# Mutating a minibinder against L-threonylcarbamoyladenylate synthase

The target is L-threonylcarbamoyladenylate synthase from candidate-phyla bacteria: MTLKLSNKNIDSVVKIAERAVKEGEIIVAPTDTVYGLLADATNKEAVERVFQIKKRRKNKAISVLVKDLKMAKQLAVIDKKTEGVLKELWPGAMTAVLKRKTQSSKFKTKTQNLKVYGIAKKTIALRIPDHKFVKKLLEKTDKPLTGTSANISGEPSPAHIKEIISQLKDKEYFPDLIIDVGRPKKNLPSTVVDLTKAKPKILRKGSKIPKL

The starting design is a 69-residue minibinder: QPPYRDDDIDAVIKREEYNDEVRRFLRRRATRFYAQEHPDGKEYTIYIAAEDGRVLYLLLQLLKEQARR

Predicted structure:
């Protein structure tokens, strides 16, 4: 089922998408970059379905969308300098690779950190998106969402919903709900910046090149 | 005047999904709806009142159940 998104129906469409996310369902949705596969990143089964839809190897981490810096700090180590950099770039088309918050296995320390799936062992890729629909969905769900492109891994990210459906249609695994804005004016990925070390490093050039 | 509003939710489904069971469901559950076949005959757009978000979610579940049959 595909829902057409407009400025007049956005709140009603967000409510449907929120319910779908809460039930562990997979959504194709517009972002400020490319169409994404959005699911509850804290739901292991949902994240596994995202990897299955994409035919993505489980060792190839995906990025995660967060609603704000408070949620980002639940998932990643963000010092004062890094926070200053992120405030200049977020919300926006920049994905930050950060040190993951992890508990020490040797100390049996209880972690109060939010657990997410589909990420690397020591790092996490985070973004605060600059898109009205996705921002509203993040607010309503109050969960980190998967933020991977709506494509088969290694194939192009299509700009139009019909092309995305065609690329994904002949697969055993298919998204549950599709949010359609047609062909967006921009279809460029985020820039990926490694902030795990003292000197930032651009890992992928996207629609916006940050001044670091 | 069109049989739908600007704030309606436009749900696109496959032609084969717009069957008698779905029509009965919409007639019984939706406050109002209008169904329009696409010019290519492959899909329908169903316009549903903005307050009927729950009806659309239940429709999604019905379509998923039918696909498992």

The site includes the target's N-terminal strand and adjoining loops (M1 to K8), the following helix (N9 to E23), and nearby E25, D176 and L177. The binder pairs its first strand with the target's strand and lays its second helix across target M1 and the target's helix.

All structures and binding changes here are computed predictions, not measurements. Each mutant is made from, and compared with, the parent sequence, meaning the best design so far.

## D7E and G53A

Problem: Binder loop residue D7 rests against target K8, while G53, in the second helix, grazes target I16. What happens to affinity when D7E and G53A are introduced?

Solution: Predicted affinity falls sharply, and neither mutation is kept. The mutant has no reliable placement on the target, so contacts cannot explain the loss, and either mutation could be responsible.

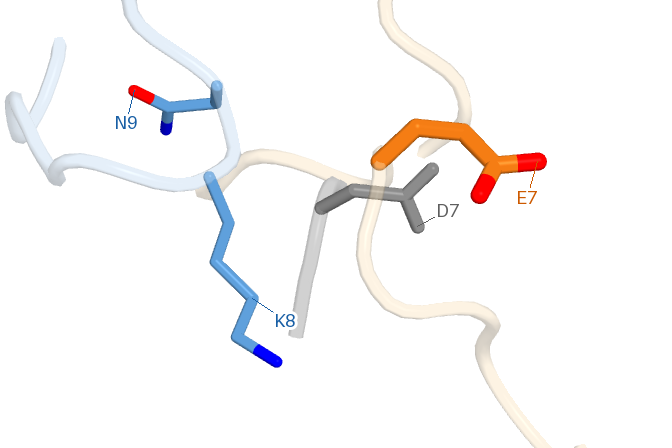
D7E overlaid on the parent's pose, with the old side chain gray, the new one orange, and target K8 and N9 blue. Each close-up shows one of several predicted models, with close polar atoms joined by dashes; the description keeps to bonds found in a majority of the models.

## Q61Y

Problem: Q61, in the binder's second helix, hydrogen-bonds to target E25. I need a binder at least as good as the parent sequence. Does Q61Y clear that bar?

Solution: No, it is predicted to fall far short, and Q61 stays. No dependable complex emerges. A rigid, bulky tyrosine may be unable to fit where glutamine reaches the carboxylate.

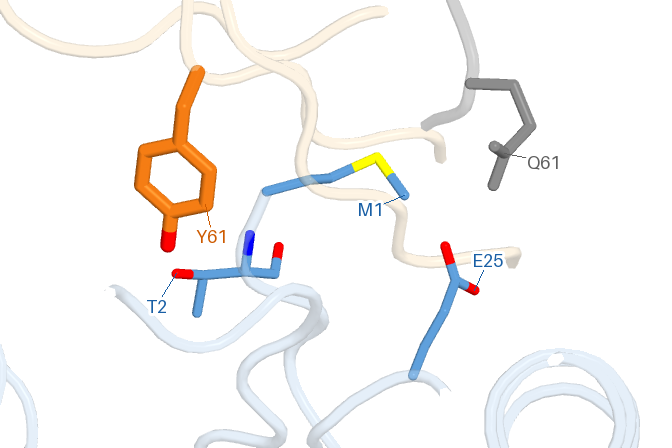
Q61Y overlaid on the parent's pose, with target M1, T2 and E25.

## G53L

Problem: Binder G53 has no side chain and only brushes I16 on the target's helix. What is G53L likely to do to binding?

Solution: It is expected to diminish it, so the parent sequence stands. Leucine reaches target S12, K15 and I16, but binder Y57 loses contact with target A20. A side chain this large may wedge the helices apart.

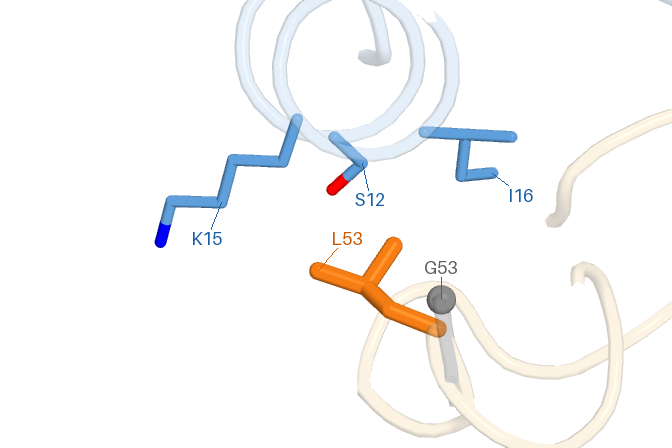
G53L beside target S12, K15 and I16.

## G53T and R54D

Problem: In the binder's second helix, G53 and R54 make only glancing contact with target I16 and R19, respectively. Would G53T with R54D be a gain or a loss for binding?

Solution: A predicted gain, and this mutant becomes the parent sequence. T53 settles against target S12, K15 and I16, D54 forms a salt bridge with target R19, and binder V12 now meets target K4. Threonine plausibly fills the gap without leucine's bulk, while aspartate replaces a like charge near R19 with an opposite one. Neither mutation is tested alone, so the credit belongs to the pair.

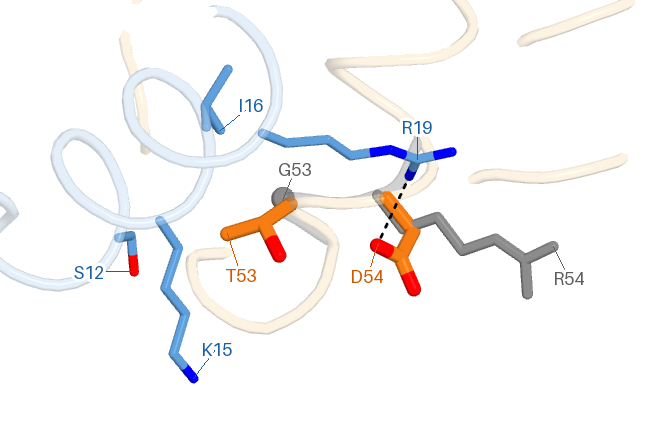
G53T and R54D beside target S12, K15, I16 and R19.

## V12A

Problem: Binder strand residue V12 pairs its backbone with target T2 and leans on target K4. Does the V12A mutant bind less or more avidly than the parent sequence?

Solution: Far less avidly, by prediction, so V12 stays. The mutant cannot be placed with confidence. Valine's β-branched side chain favors an extended backbone, so alanine may both weaken the pairing strand and remove packing surface.

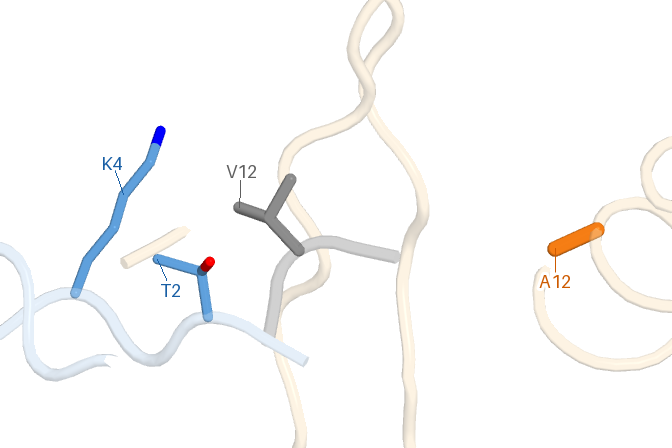
V12A overlaid on the parent's pose, with target T2 and K4.

## V12L and I13V

Problem: Binder V12 contacts target T2 and K4, and its strand neighbor I13 lies against target M1. What happens to affinity with V12L and I13V together?

Solution: Modelled affinity falls, and both are dropped. L12 keeps the backbone hydrogen bond to T2 but loses the packing against K4, while V13 scarcely reaches M1. Both positions remain hydrophobic, which suggests that shape matters, though the two effects cannot be separated.

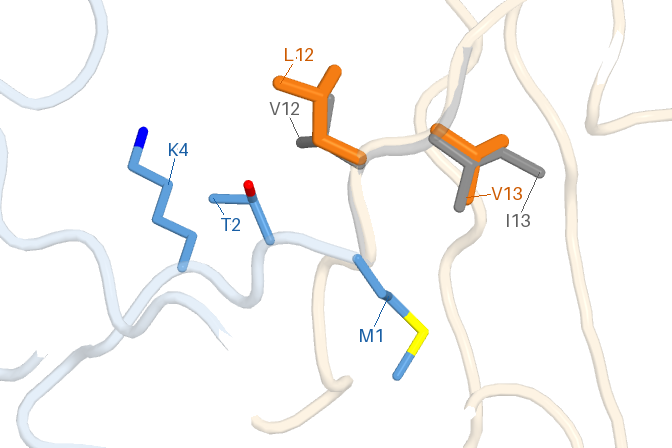
V12L and I13V beside target M1, T2 and K4.

## D10Q

Problem: Binder strand residue D10 lies against target K4, and their backbones hydrogen-bond. Is the D10Q mutant at least as good as the parent sequence?

Solution: Yes, it is predicted to surpass it, and D10Q joins G53T and R54D in the parent sequence. Glutamine makes the same contacts, so these do not explain the gain. One possibility is that aspartate, a poor strand former, supports the pairing less well than a longer side chain does.

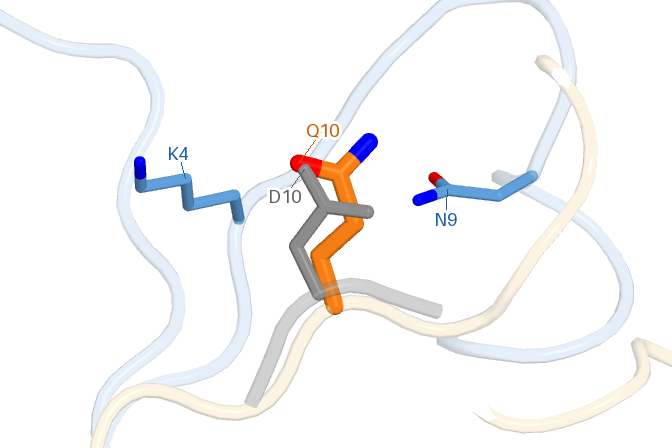
D10Q beside target K4 and N9.

## D8L

Problem: D8, in the loop leading into the binder's first strand, makes a backbone hydrogen bond with target N9. What is D8L likely to do to binding?

Solution: The prediction is weaker binding, so D8 stays. Leucine loses the hydrogen bond and only skims N9. Binder D7, I9 and V12 also lose their packing against target K8, I16 and K4, respectively. This spread suggests that aspartate helps set the shape of the loop and the strand beyond it.

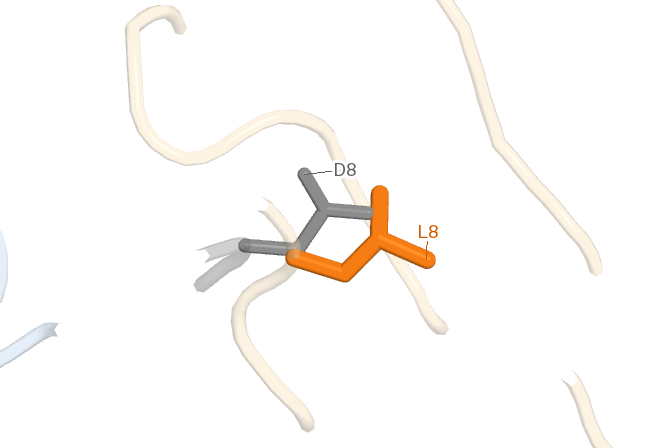
D8L, with no target residue close enough to be drawn.

## D8Q

Problem: D8Q puts a polar, uncharged residue at the same binder position, where aspartate hydrogen-bonds with target N9. Would that be a gain or a loss?

Solution: A computed loss, leaving the parent sequence unchanged. Glutamine also lacks the hydrogen bond, and binder D7, I9 and L56 slip away from target K8, I16 and L3, respectively. Polarity alone seems insufficient, and the loop may need aspartate's short reach or its charge.

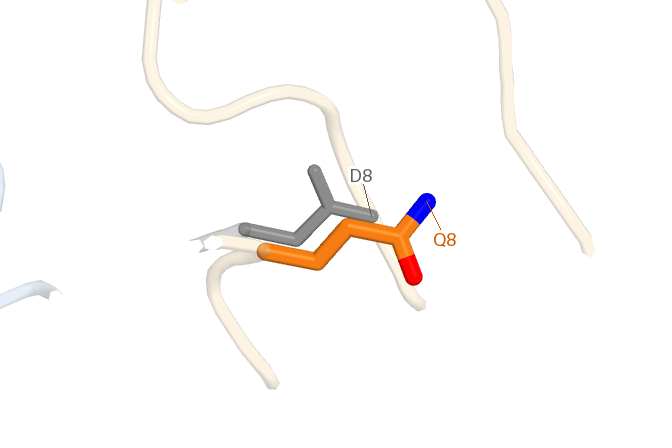
D8Q, with no target residue near enough to appear.

## Q10E

Problem: Binder Q10 rests on target K4 and pairs with its backbone. Does the Q10E mutant, with its added negative charge, bind less or more avidly?

Solution: About equally avidly in the prediction, so Q10 is retained. Glutamate keeps the same contacts and forms no salt bridge with K4. Since amide and acid fare alike, aspartate's disadvantage here probably lies in its length or backbone preference rather than its charge.

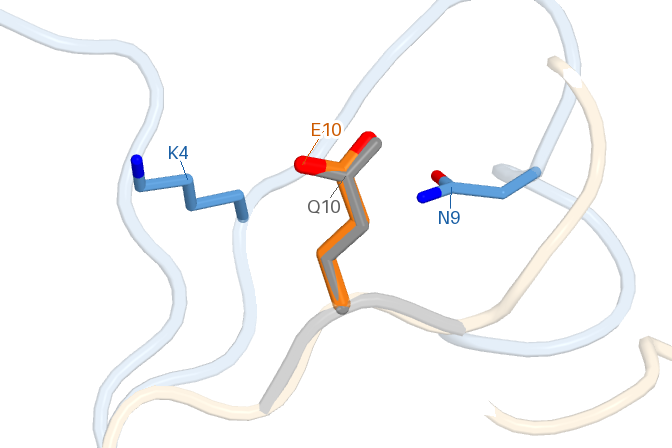
Q10E beside target K4 and N9.

## Y57K and Q61K

Problem: On the binder's second helix, Y57 lies across target R19, A20 and E25, and both Y57 and Q61 hydrogen-bond to E25. What happens to affinity when Y57K and Q61K are introduced?

Solution: Predicted affinity falls, and neither is kept. Both lysines form salt bridges with target E23 in place of the old contacts, and binder L56 and L60 lose touch with target L3 and L177, respectively. Flexible ion pairs may be poor compensation for the aromatic packing and the hydrogen bonds to E25, though each mutation's share is unknown.

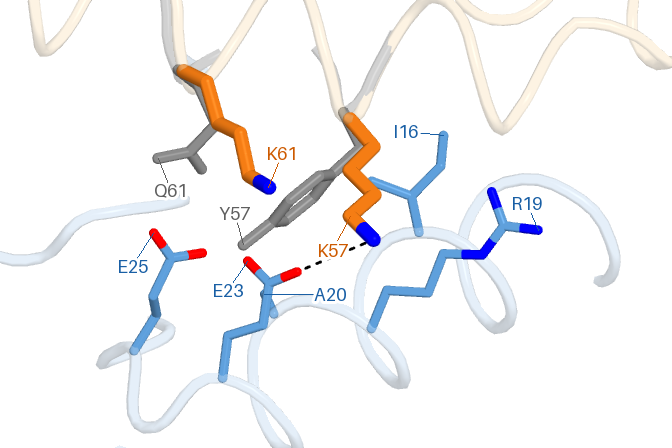
Y57K and Q61K beside target I16, R19, A20, E23 and E25.

## D7W and V12N

Problem: Binder D7 touches target K8 from the loop, and binder V12 engages target T2 and K4 from the strand. Does a mutant carrying D7W and V12N at least match the parent sequence?

Solution: No, its computed binding falls short, and it is set aside. W7 still lies against K8, and N12 keeps the backbone bond to T2 but gives up the packing against K4. That echoes V12L and fits a preference for valine, although tryptophan may also contribute to the loss.

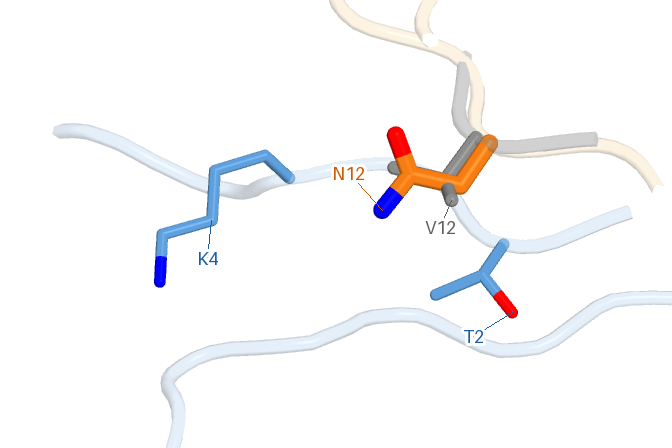
V12N beside target T2 and K4.

## I13H and L56V

Problem: Binder strand residue I13 contacts target M1, while binder helix residue L56 nestles among target M1, L3 and I16. What are I13H and L56V likely to do to binding?

Solution: Little or nothing is expected to change, and the parent sequence stands. H13 still meets M1, and V56 keeps M1 and I16 but not L3. Binder L60 also loses target L177, and binder L63 loses M1. These contacts appear dispensable, unless one mutation offsets the other.

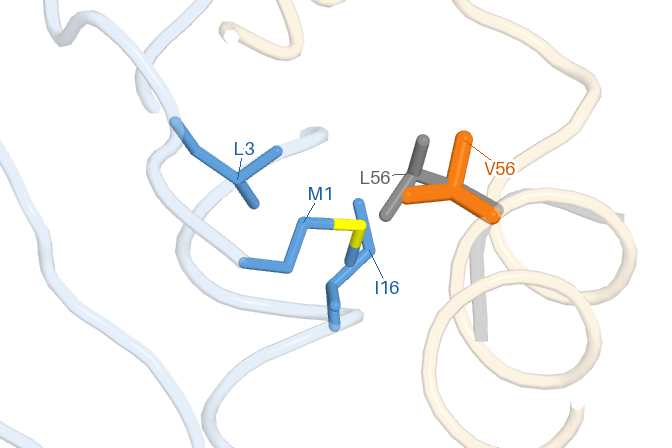
L56V beside target M1, L3 and I16.

## A11V

Problem: A11, in the middle of the binder's first strand, sits against target M1. Would A11V be a gain or a loss for binding?

Solution: A predicted loss, so A11 stays. Valine reaches target L3 as well as M1, and binder Y57 picks up target E23. However, binder I13, L56 and L60 lose target M1, L3 and L177, respectively. The last two losses are tolerated in the previous mutant, so a likelier cause is that the extra bulk disturbs the fit around M1.

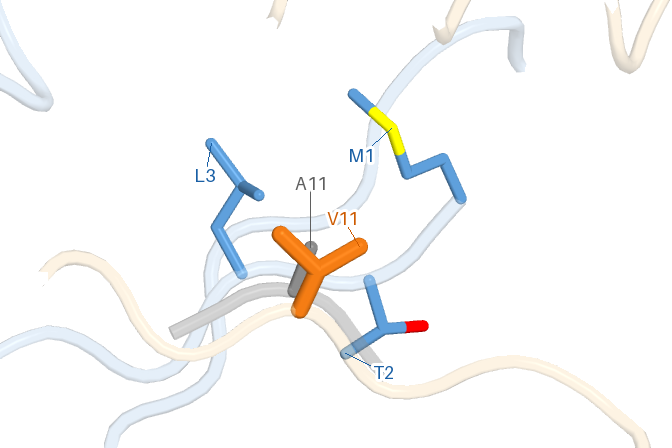
A11V beside target M1, T2 and L3.

## L63V

Problem: L63, late in the binder's second helix, rests against target M1. Does the L63V mutant bind less or more avidly than the parent sequence?

Solution: About equally avidly, as modelled, and L63 is retained. The shorter valine hardly reaches M1. That probably matters little because binder A11, I13, L56, L59 and L60 also surround this methionine.

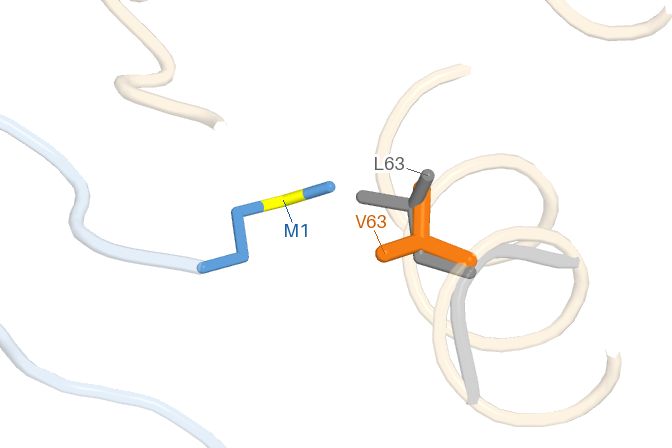
L63V beside target M1.

## The final design

The best design overall carries D10Q, G53T and R54D: QPPYRDDDIQAVIKREEYNDEVRRFLRRRATRFYAQEHPDGKEYTIYIAAEDTDVLYLLLQLLKEQARR

It is predicted to bind far better than the starting design, and its interface is modelled with confidence.

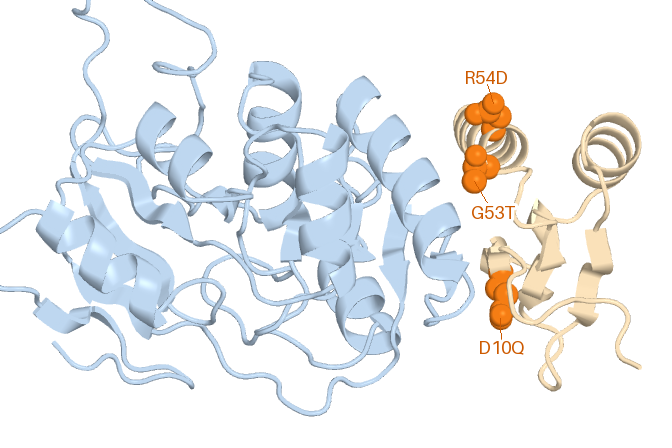
The whole final complex, with the target pale blue, the binder pale orange, and the side chains that differ from the start as orange spheres.

## What this target wants from a binder

The predictions favor a binder strand that pairs with target T2 and K4, with glutamine or glutamate at position 10, a small alanine at 11 and valine at 12. In the preceding loop, they favor aspartate at 8, hydrogen-bonded with target N9.

On the binder's helix, they favor a compact threonine at 53 against target S12, K15 and I16, together with aspartate at 54 opposite target R19. Binder Y57 and Q61 hydrogen-bond to target E25, and binder K64, which is never varied, forms salt bridges with target E25 and D176. Hydrophobic side chains at binder positions 56, 59, 60 and 63 gather around target M1, with some latitude: L63V is tolerated, as is I13H with L56V.

The predictions disfavor leucine or glutamine at binder position 8, valine at 11, replacing V12, leucine at 53, tyrosine at 61, and paired lysines at 57 and 61. Several of these mutations make new contacts yet lower predicted affinity, so an added contact is best weighed against what it displaces.